Side-chain replacements in a nanobody against a CheW-like protein

The target is a CheW-like domain-containing protein from Sulfoacidibacillus.

Target sequence: MKVVIYRVGQNQYATPVESIQSIERMLPIRPVPGAAAHVLGVANLRGSVIAVSDLRKVLNVEEQAFTPESRLLISNGNGYVVDEALDIADCADDAWEHVGEQKVWQRGDQLIVWEDLQA

Starting nanobody, numbered sequentially along the chain: QVQLVESGGGLVQPGGSLRLSCAASGFAIEFDYMTWVRQAPGKGPEWIATIDVDGDAEYADSTKGRFTISRDNAKNTLYLQMTSLKPEDTALYYCARSLGYSESFPLFVYRGPGTQVTVSS

This is the structural model for those sequences.
């Protein structure tokens, strides 16, 4: 299957291409009072209001300032901030090992963690 | 099956113009990011232009003002209008279905085989 490979903090993650509607540059985000801690707010994506979540907070990774490499992964009408979009790669279905409750793929020297982007 | 087929390349003199076409099948280009990329001999791929689902386009600095990306959704065809061509524009040009923007490397889901553009006296 094809997966998008992206970086959050020092770690690499993979999500099926079928789950990703687009990869956008950072949009202006308006904070929403009372939203969950990982929700940065809402943004306007081509006329649609989307909720934007910070994957660094969702994955318990140290928060960093946005950079020119920062991206929004759009999935199921929601945006997820990542620190960099790295690659689209083919991954064999049997390449994934279960380590506790995580699925991981050893890609050369890199360990890639499976991530379902769930709202 | 998803297929992208480029055409319109060829030999052209410096200062000349070409219009490249990319015929798409197996998906509707109006719902995706579509991208032109070029690769010169011995070099890595270079992003040229991307058109988003709303028809808004972005261009690399090297070709901004000389190249225009466009599409015809009814024909399911992507275009690159090139003008003021220079010898450094010589490359294999290919179109790609992409997920969005990447300034360092285009994120391709599928790409075509390319069409050669040669700018020479």
């Amino acid at each position: 299957m094809k997966v998008v490979i992206y970086r959050v903090g020092q770690n690499q993650y993979a999500t099926p291409v079928e789950s990703i509607q687009s990869i956008e540059r950072m949009l202006p985000i308006r904070p929403v009072p009372g939203a969950a801690a990982h929700v940065l707010g809402v943004a306007n994506l081509r006329g649609s209001v989307i909720a934007v979540s910070d994957l660094r907070k969702v994955l318990n990774v140290e928060e960093q300032a946005f950079t020119p490499e920062s991206r929004l992964l759009i999935s199921n009408g929601n945006g997820y901030v990542v620190d960099e979009a790295l690659d689209i790669a083919d991954c064999a279905d049997d390449a994934w090992e279960h380590v506790g409750e995580q699925k991981v793929w050893q890609r050369g020297d890199q360990l890639i963690v499976w991530e379902d982007l769930q709202a | 099956q998803v297929q992208l087929v480029e055409s319109g390349g060829g030999l052209v003199q410096p200062g000349g113009s070409l219009r490249l076409s990319c015929a798409a099948s197996g998906f509707a280009i109006e719902f995706d990011y579509m991208t032109w990329v070029r690769q010169a001999p011995g070099k890595g791929p270079e992003w040229i232009a991307t058109i988003d689902v709303d028809g808004d386009a972005e261009y690399a600095d090297s070709t901004k003002g000389r190249f225009t990306i466009s599409r015809d959704n009814a024909k399911n065809t992507l275009y690159l209008q090139m003008t003021s061509l220079k010898p450094e524009d010589t490359a294999l040009y290919y179109c790609a279905r992409s997920l969005g923007y990447s300034e360092s490397f285009p994120l391709f889901v599928y790409r075509g085989p390319g069409t050669q553009v040669t700018v020479s006296s």

Every structure and binding outcome here comes from computation rather than measurement.

Is the Tyr101Arg variant predicted to bind better than the starting nanobody, worse, or the same? About the same, so the start remains the current lead. In the binder's CDR3 loop, Tyr101 rests against target Arg25. Arginine keeps that contact but brings like charges together, and binder Leu99 loses touch with target Ile20. Neither change appears to cost much.

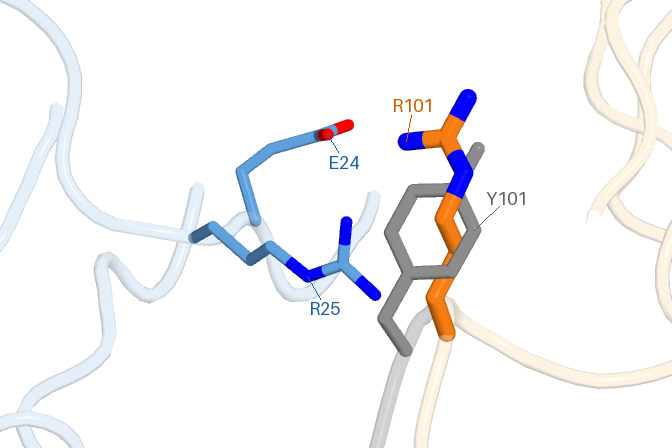
Tyr101Arg beside target Glu24 and Arg25, with the old side chain gray, the new one orange and target residues blue. Each close-up shows one of several predicted models, with close polar atoms joined by dashes; the text counts only contacts that most of the models share.

Does Leu99Tyr reduce the binder's predicted affinity? Yes, it does. Leu99, in CDR3, nestles against target Ile20, Ile23 and Ile88, and its backbone hydrogen-bonds to that of Ile23, on a target strand. With tyrosine there is no reliable model of the complex. A large ring with a polar tip may fit poorly among these greasy side chains.

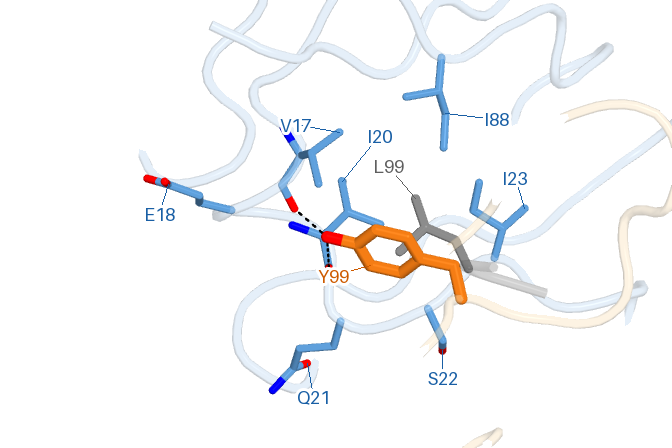
Leu99Tyr among target Ile20, Ile23 and Ile88.

Should we expect tighter or looser binding after Tyr33His/Leu99Gln? Looser. In the current lead, Tyr33 of CDR1 hydrogen-bonds to target Glu24 and Arg46, while Leu99 covers the target's isoleucines. The variant's placement is uncertain. Histidine has a shorter reach and glutamine is polar, but we cannot tell which replacement is responsible.

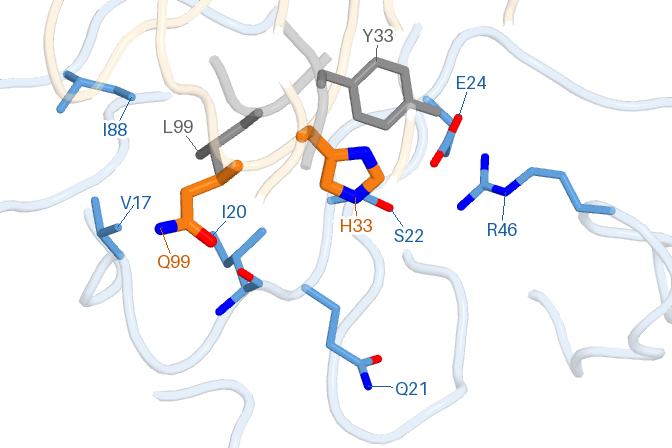
Tyr33His/Leu99Gln with target Ile20, Glu24, Arg46 and Ile88.

Does Leu99Phe improve the modelled binding? No, it worsens it, and no dependable arrangement replaces leucine's contacts with the target's isoleucines. Phenylalanine lacks tyrosine's hydroxyl, which suggests that the ring itself is a problem and that being hydrophobic is not enough.

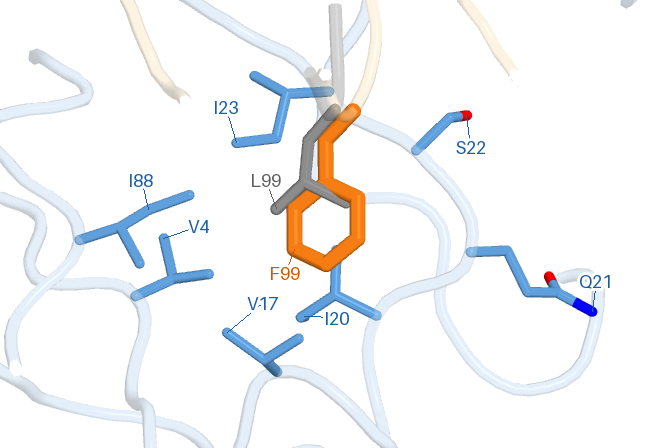
Leu99Phe near target Val4, Ile20, Ile23 and Ile88.

How does Leu99Glu compare with the current lead in predicted binding? It is worse. The binder cannot be placed with confidence, so glutamate's contacts are unknown. Occupying leucine's spot would probably mean stripping water from a charged group, with only nonpolar target side chains to receive it.

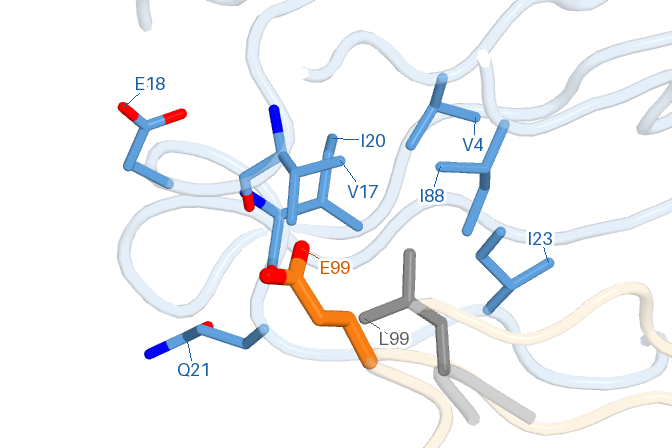
Leu99Glu laid onto the earlier design's pose, with target Ile20, Ile23 and Ile88.

Does Glu103Gln/Val109Trp lower the computed affinity? Yes, it lowers it. In the current lead's CDR3, Glu103 forms a salt bridge with target Arg25, and Val109 touches Val17 on a target helix. Glutamine removes the charge and tryptophan adds considerable bulk. Either could matter, and the variant's structure is too uncertain to show what they do.

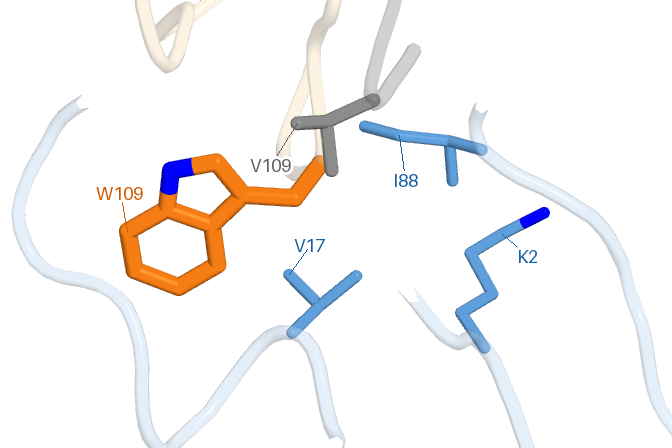
Val109Trp with target Lys2, Val17 and Ile88.

Is modelled binding tighter or looser with Gly100Ile? Looser, with no trustworthy bound structure. The binder's Gly100 only grazes target Ile23, so lost contact explains little. Glycine permits backbone angles that isoleucine resists, and the loop may need that freedom or simply lack room for a side chain.

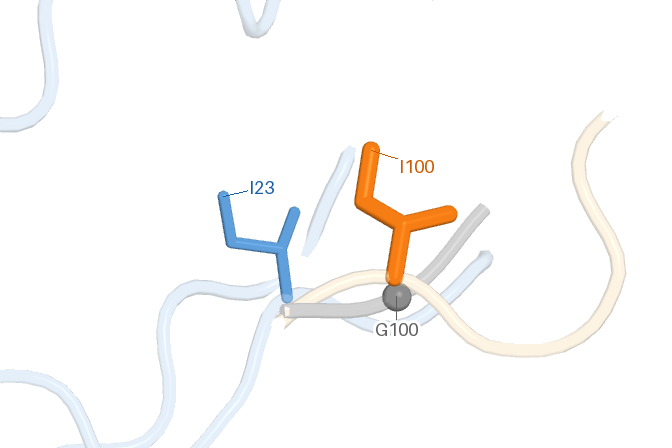
Gly100Ile next to target Ile23.

Is Leu99Ile expected to make the nanobody bind better? No, worse. Leucine's packing on the target's isoleucines and its backbone bond to Ile23 give way to an unsettled model. Isoleucine has the same size but branches closer to the backbone, so shape seems to matter here. The starting sequence is still the current lead.

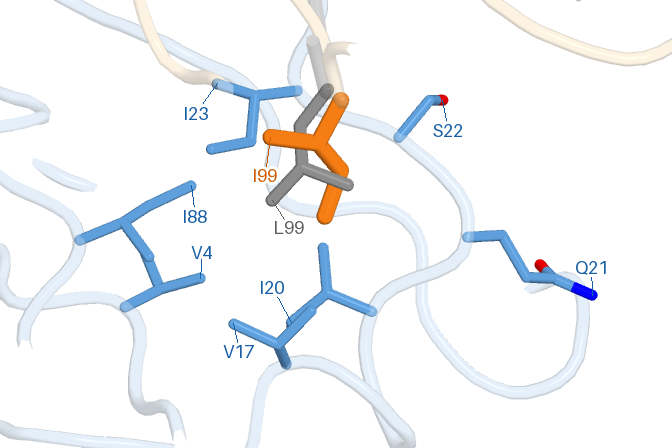
Leu99Ile amid target Ile20, Ile23 and Ile88.

Is Ser104Pro/Leu107Tyr better, worse or the same in predicted binding? Better, and it becomes the current lead. Leu107 in CDR3 lies against target Ile23, Asp87 and Ile88, whereas tyrosine lies against Ile23 and Ala85. Binder position 104 has no lasting target contact before or after, and the salt bridge from binder Glu103 to target Arg25 is lost. The flat ring may suit these strands, or proline may stiffen the loop, but their effects cannot be separated.

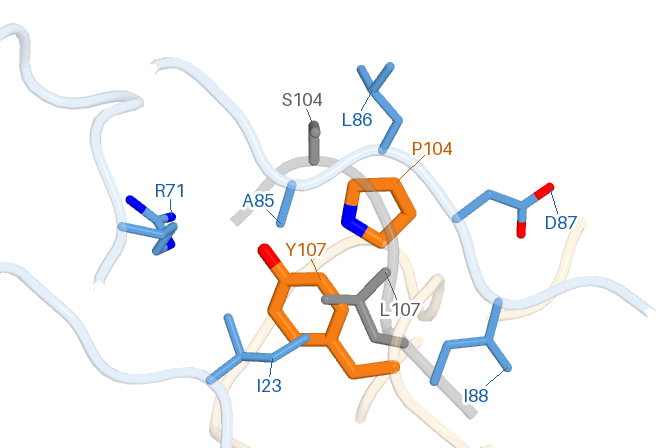
Ser104Pro/Leu107Tyr with target Ile23, Ala85, Asp87 and Ile88.

Does Phe108Val reduce the expected affinity? No, it raises it, and valine is carried forward. Both the old and new side chains at this CDR3 position merely brush target Ile88, so the contacts do not explain the gain. Perhaps a smaller residue lets the loop settle more comfortably.

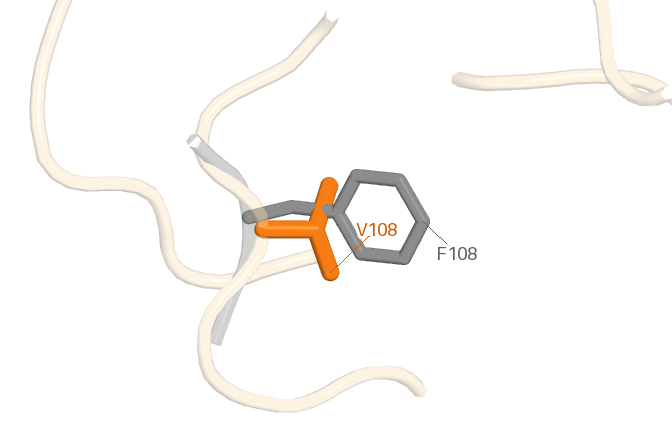
Phe108Val, with no target residue close enough to be drawn.

Does Tyr107Leu/Val109Asp tighten or loosen predicted binding? It loosens it greatly. In the current lead, Tyr107 meets target Ile23, Ala85 and Ile88; leucine trades Ile23 for Asp87. Asp109 gives up valine's packing on target Val17 for a backbone hydrogen bond to target Lys2. Elsewhere, binder Tyr101 gains a backbone bond with target Ile23, and binder Tyr33 stops leaning on target Glu24. The new hydrogen bonds apparently cannot repay the lost packing, though neither replacement is tested alone here.

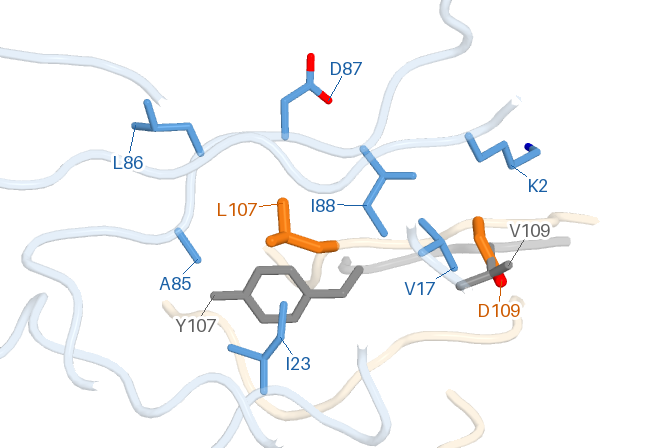
Tyr107Leu/Val109Asp with target Lys2, Val17, Ile23, Ala85 and Ile88.

With CDR3 now altered, does Leu99Ile help the computed binding? No, it makes it worse. Here Leu99 packs against target Ile23 and bonds to its backbone. Isoleucine keeps both interactions and also reaches target Ile20 and Ile88. The contacts do not account for the loss, and touching more residues need not mean fitting better.

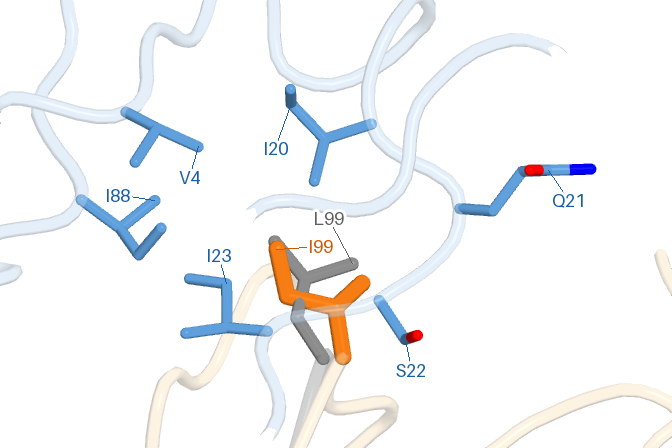
Leu99Ile with target Val4, Ile20, Ile23 and Ile88.

Where does Glu58Arg/Phe105Ser stand against the current lead? It is predicted to bind worse. Glu58 in CDR2 forms a salt bridge with target Arg25, and Phe105 in CDR3 skims target Leu86; neither new residue keeps a steady contact. Binder Tyr33 and Tyr101 also lose their packing on target Glu24 and Arg25, respectively. Reversing a charge opposite arginine is a plausible cause, but removing the ring may contribute.

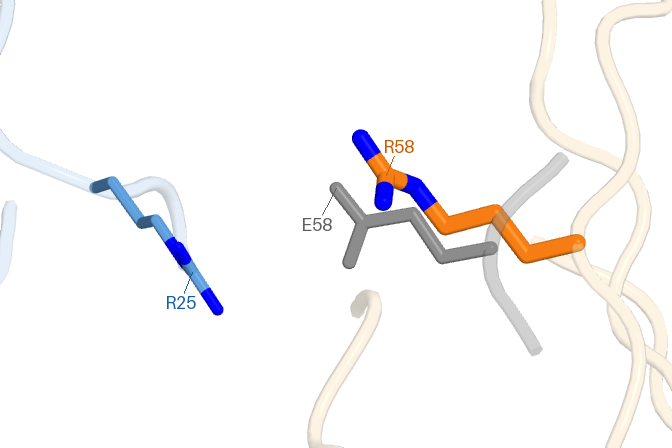
Glu58Arg with target Arg25.

Does Val109Asp on its own weaken predicted affinity? Yes, by a large margin. Valine's packing against target Val17 gives way to glancing contact with Lys2, Val17 and Ile88, and binder Tyr33 no longer rests on target Glu24. This replacement is therefore enough for a large loss even with Tyr107 present, probably because a carboxylate is a poor partner for a nonpolar surface.

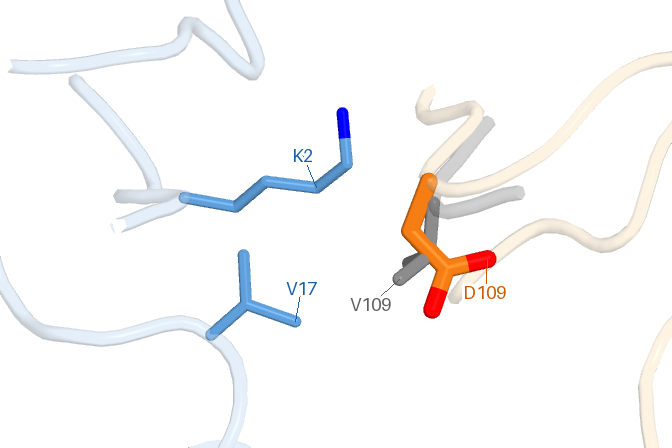
Val109Asp beside target Lys2 and Val17.

And after Val109Glu, is modelled binding tighter or looser? Far looser, and no convincing structure shows what replaces valine's contact with target Val17. A longer acid might seem able to reach target Lys2, yet both acids fare badly, supporting the inference that this spot favors nonpolar contact.

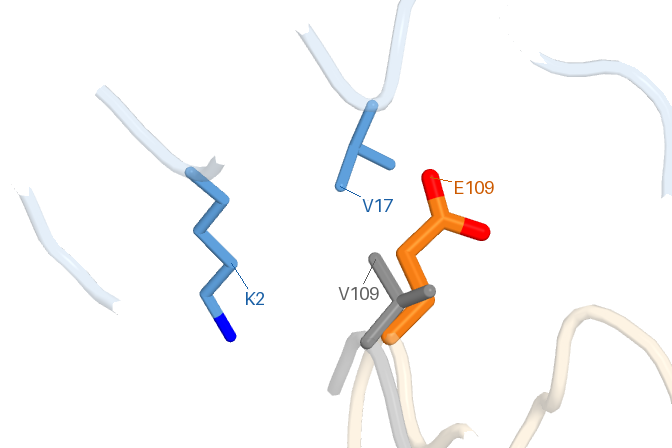
Val109Glu beside target Lys2 and Val17.

Does Tyr107Gly give better predicted binding? No, binding falls. The binder's tyrosine spreads over target Ile23, Ala85 and Ile88, while glycine scarcely reaches Ile88. This single replacement suggests that the side chain supplies useful packing, although glycine may also make the loop floppier.

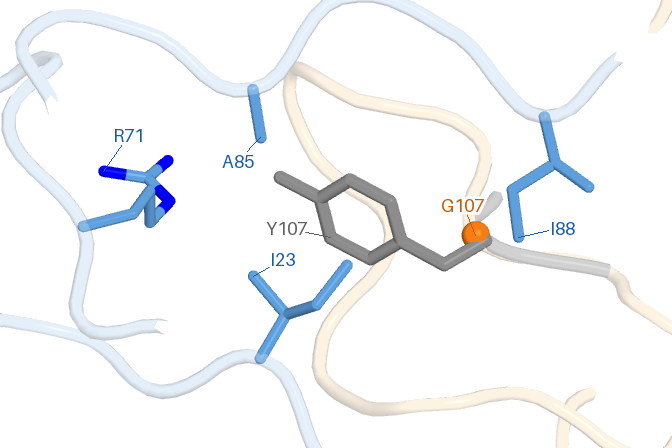
Tyr107Gly with target Ile23, Arg71, Ala85 and Ile88.

Is Asp32Tyr computed to bind better, worse or much the same? Better, and it joins the current lead. Neither residue at this CDR1 position holds a steady target contact, but neighboring Tyr33 now also rests on target Ser22. The benefit may be indirect, through how the loop presents Tyr33.

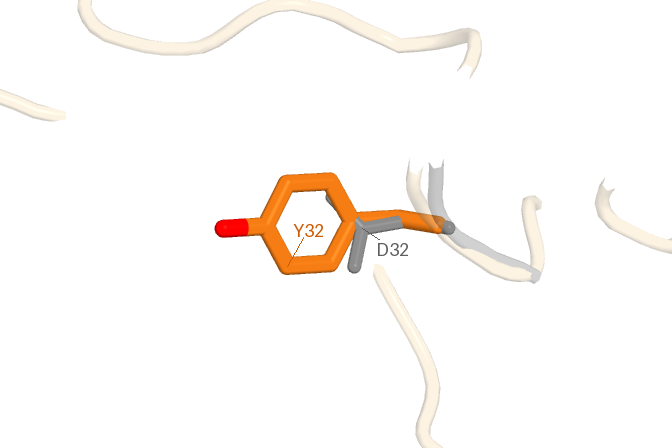
Asp32Tyr, with no target residue near enough to appear.

Does Asp54Trp cost the binder predicted affinity? Yes, it does. Asp54 in CDR2 lies against Arg46 in a target loop, and tryptophan covers both Leu45 and Arg46. Binder Asp52 and Asp56 gain salt bridges to Arg46, but binder Val53 loses its contact there, and Tyr33 loses both its hydrogen bond to Arg46 and its packing on target Glu24. The arrangement around Tyr33 may be worth more than the new charge pairs.

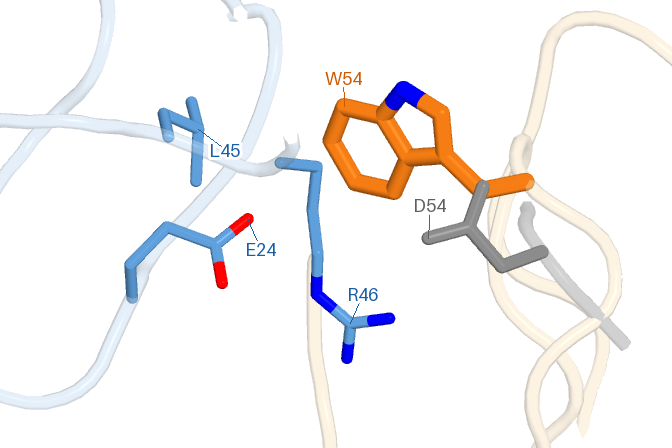
Asp54Trp with target Glu24, Leu45 and Arg46.

In the current lead, is Leu99Tyr expected to tighten or loosen binding? It loosens it sharply. Leucine bonds to the backbone of target Ile23 and sits against Ile23 and Ile88, whereas the tyrosine variant has no reliable placement. The replacements gathered elsewhere do not seem to have made room for a ring.

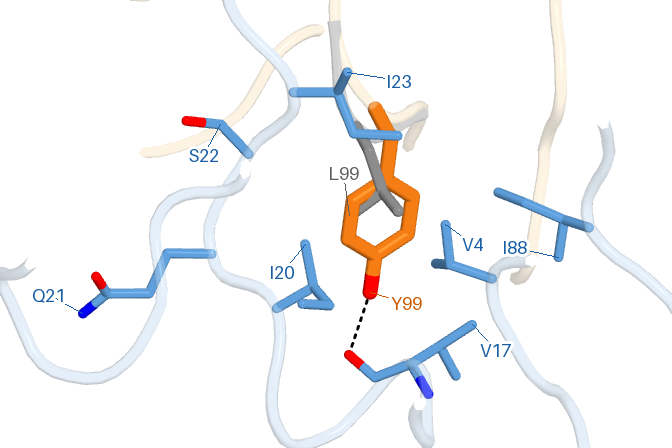
Leu99Tyr with target Val17, Ile20, Ile23 and Ile88.

The best design overall carries Asp32Tyr/Ser104Pro/Leu107Tyr/Phe108Val. It is predicted to bind far better than the start, with a confidently modelled interface.

Final sequence: QVQLVESGGGLVQPGGSLRLSCAASGFAIEFYYMTWVRQAPGKGPEWIATIDVDGDAEYADSTKGRFTISRDNAKNTLYLQMTSLKPEDTALYYCARSLGYSEPFPYVVYRGPGTQVTVSS

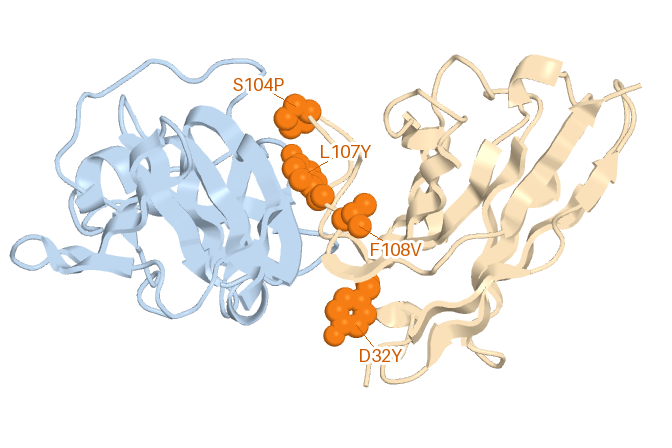
The whole final complex, with the target pale blue, the binder pale orange and side chains that differ from the start as orange spheres.

What, then, does this target want from a binder? The predictions favor a CDR3 that fits its nonpolar side chains closely: leucine at 99 against target Ile23 and Ile88, with a backbone bond to Ile23; tyrosine at 107 over target Ile23 and Ala85; and a small nonpolar residue, valine, at 109 against target Val17. Binder Phe105 adds packing on target Leu86 and Asp87.

Around this patch, the favored design supplies partners for the target's charged residues. Binder Glu58 and Glu103 pair with target Arg25, Tyr101 rests against it, and Glu103 also makes a backbone hydrogen bond to target Arg71. Binder Tyr33 hydrogen-bonds to target Glu24 and Arg46, while Val53 and Asp54 lie against that arginine. Positions with little direct contact matter too, since the predictions favor tyrosine at 32 and valine at 108, as well as proline at 104, introduced only together with Tyr107.

They disfavor rings, an acid or even isoleucine at binder position 99, acids at 109, isoleucine at 100, glycine at 107 and tryptophan at 54. Reversing the charge at 58 is also suspect, though that evidence comes from a paired replacement.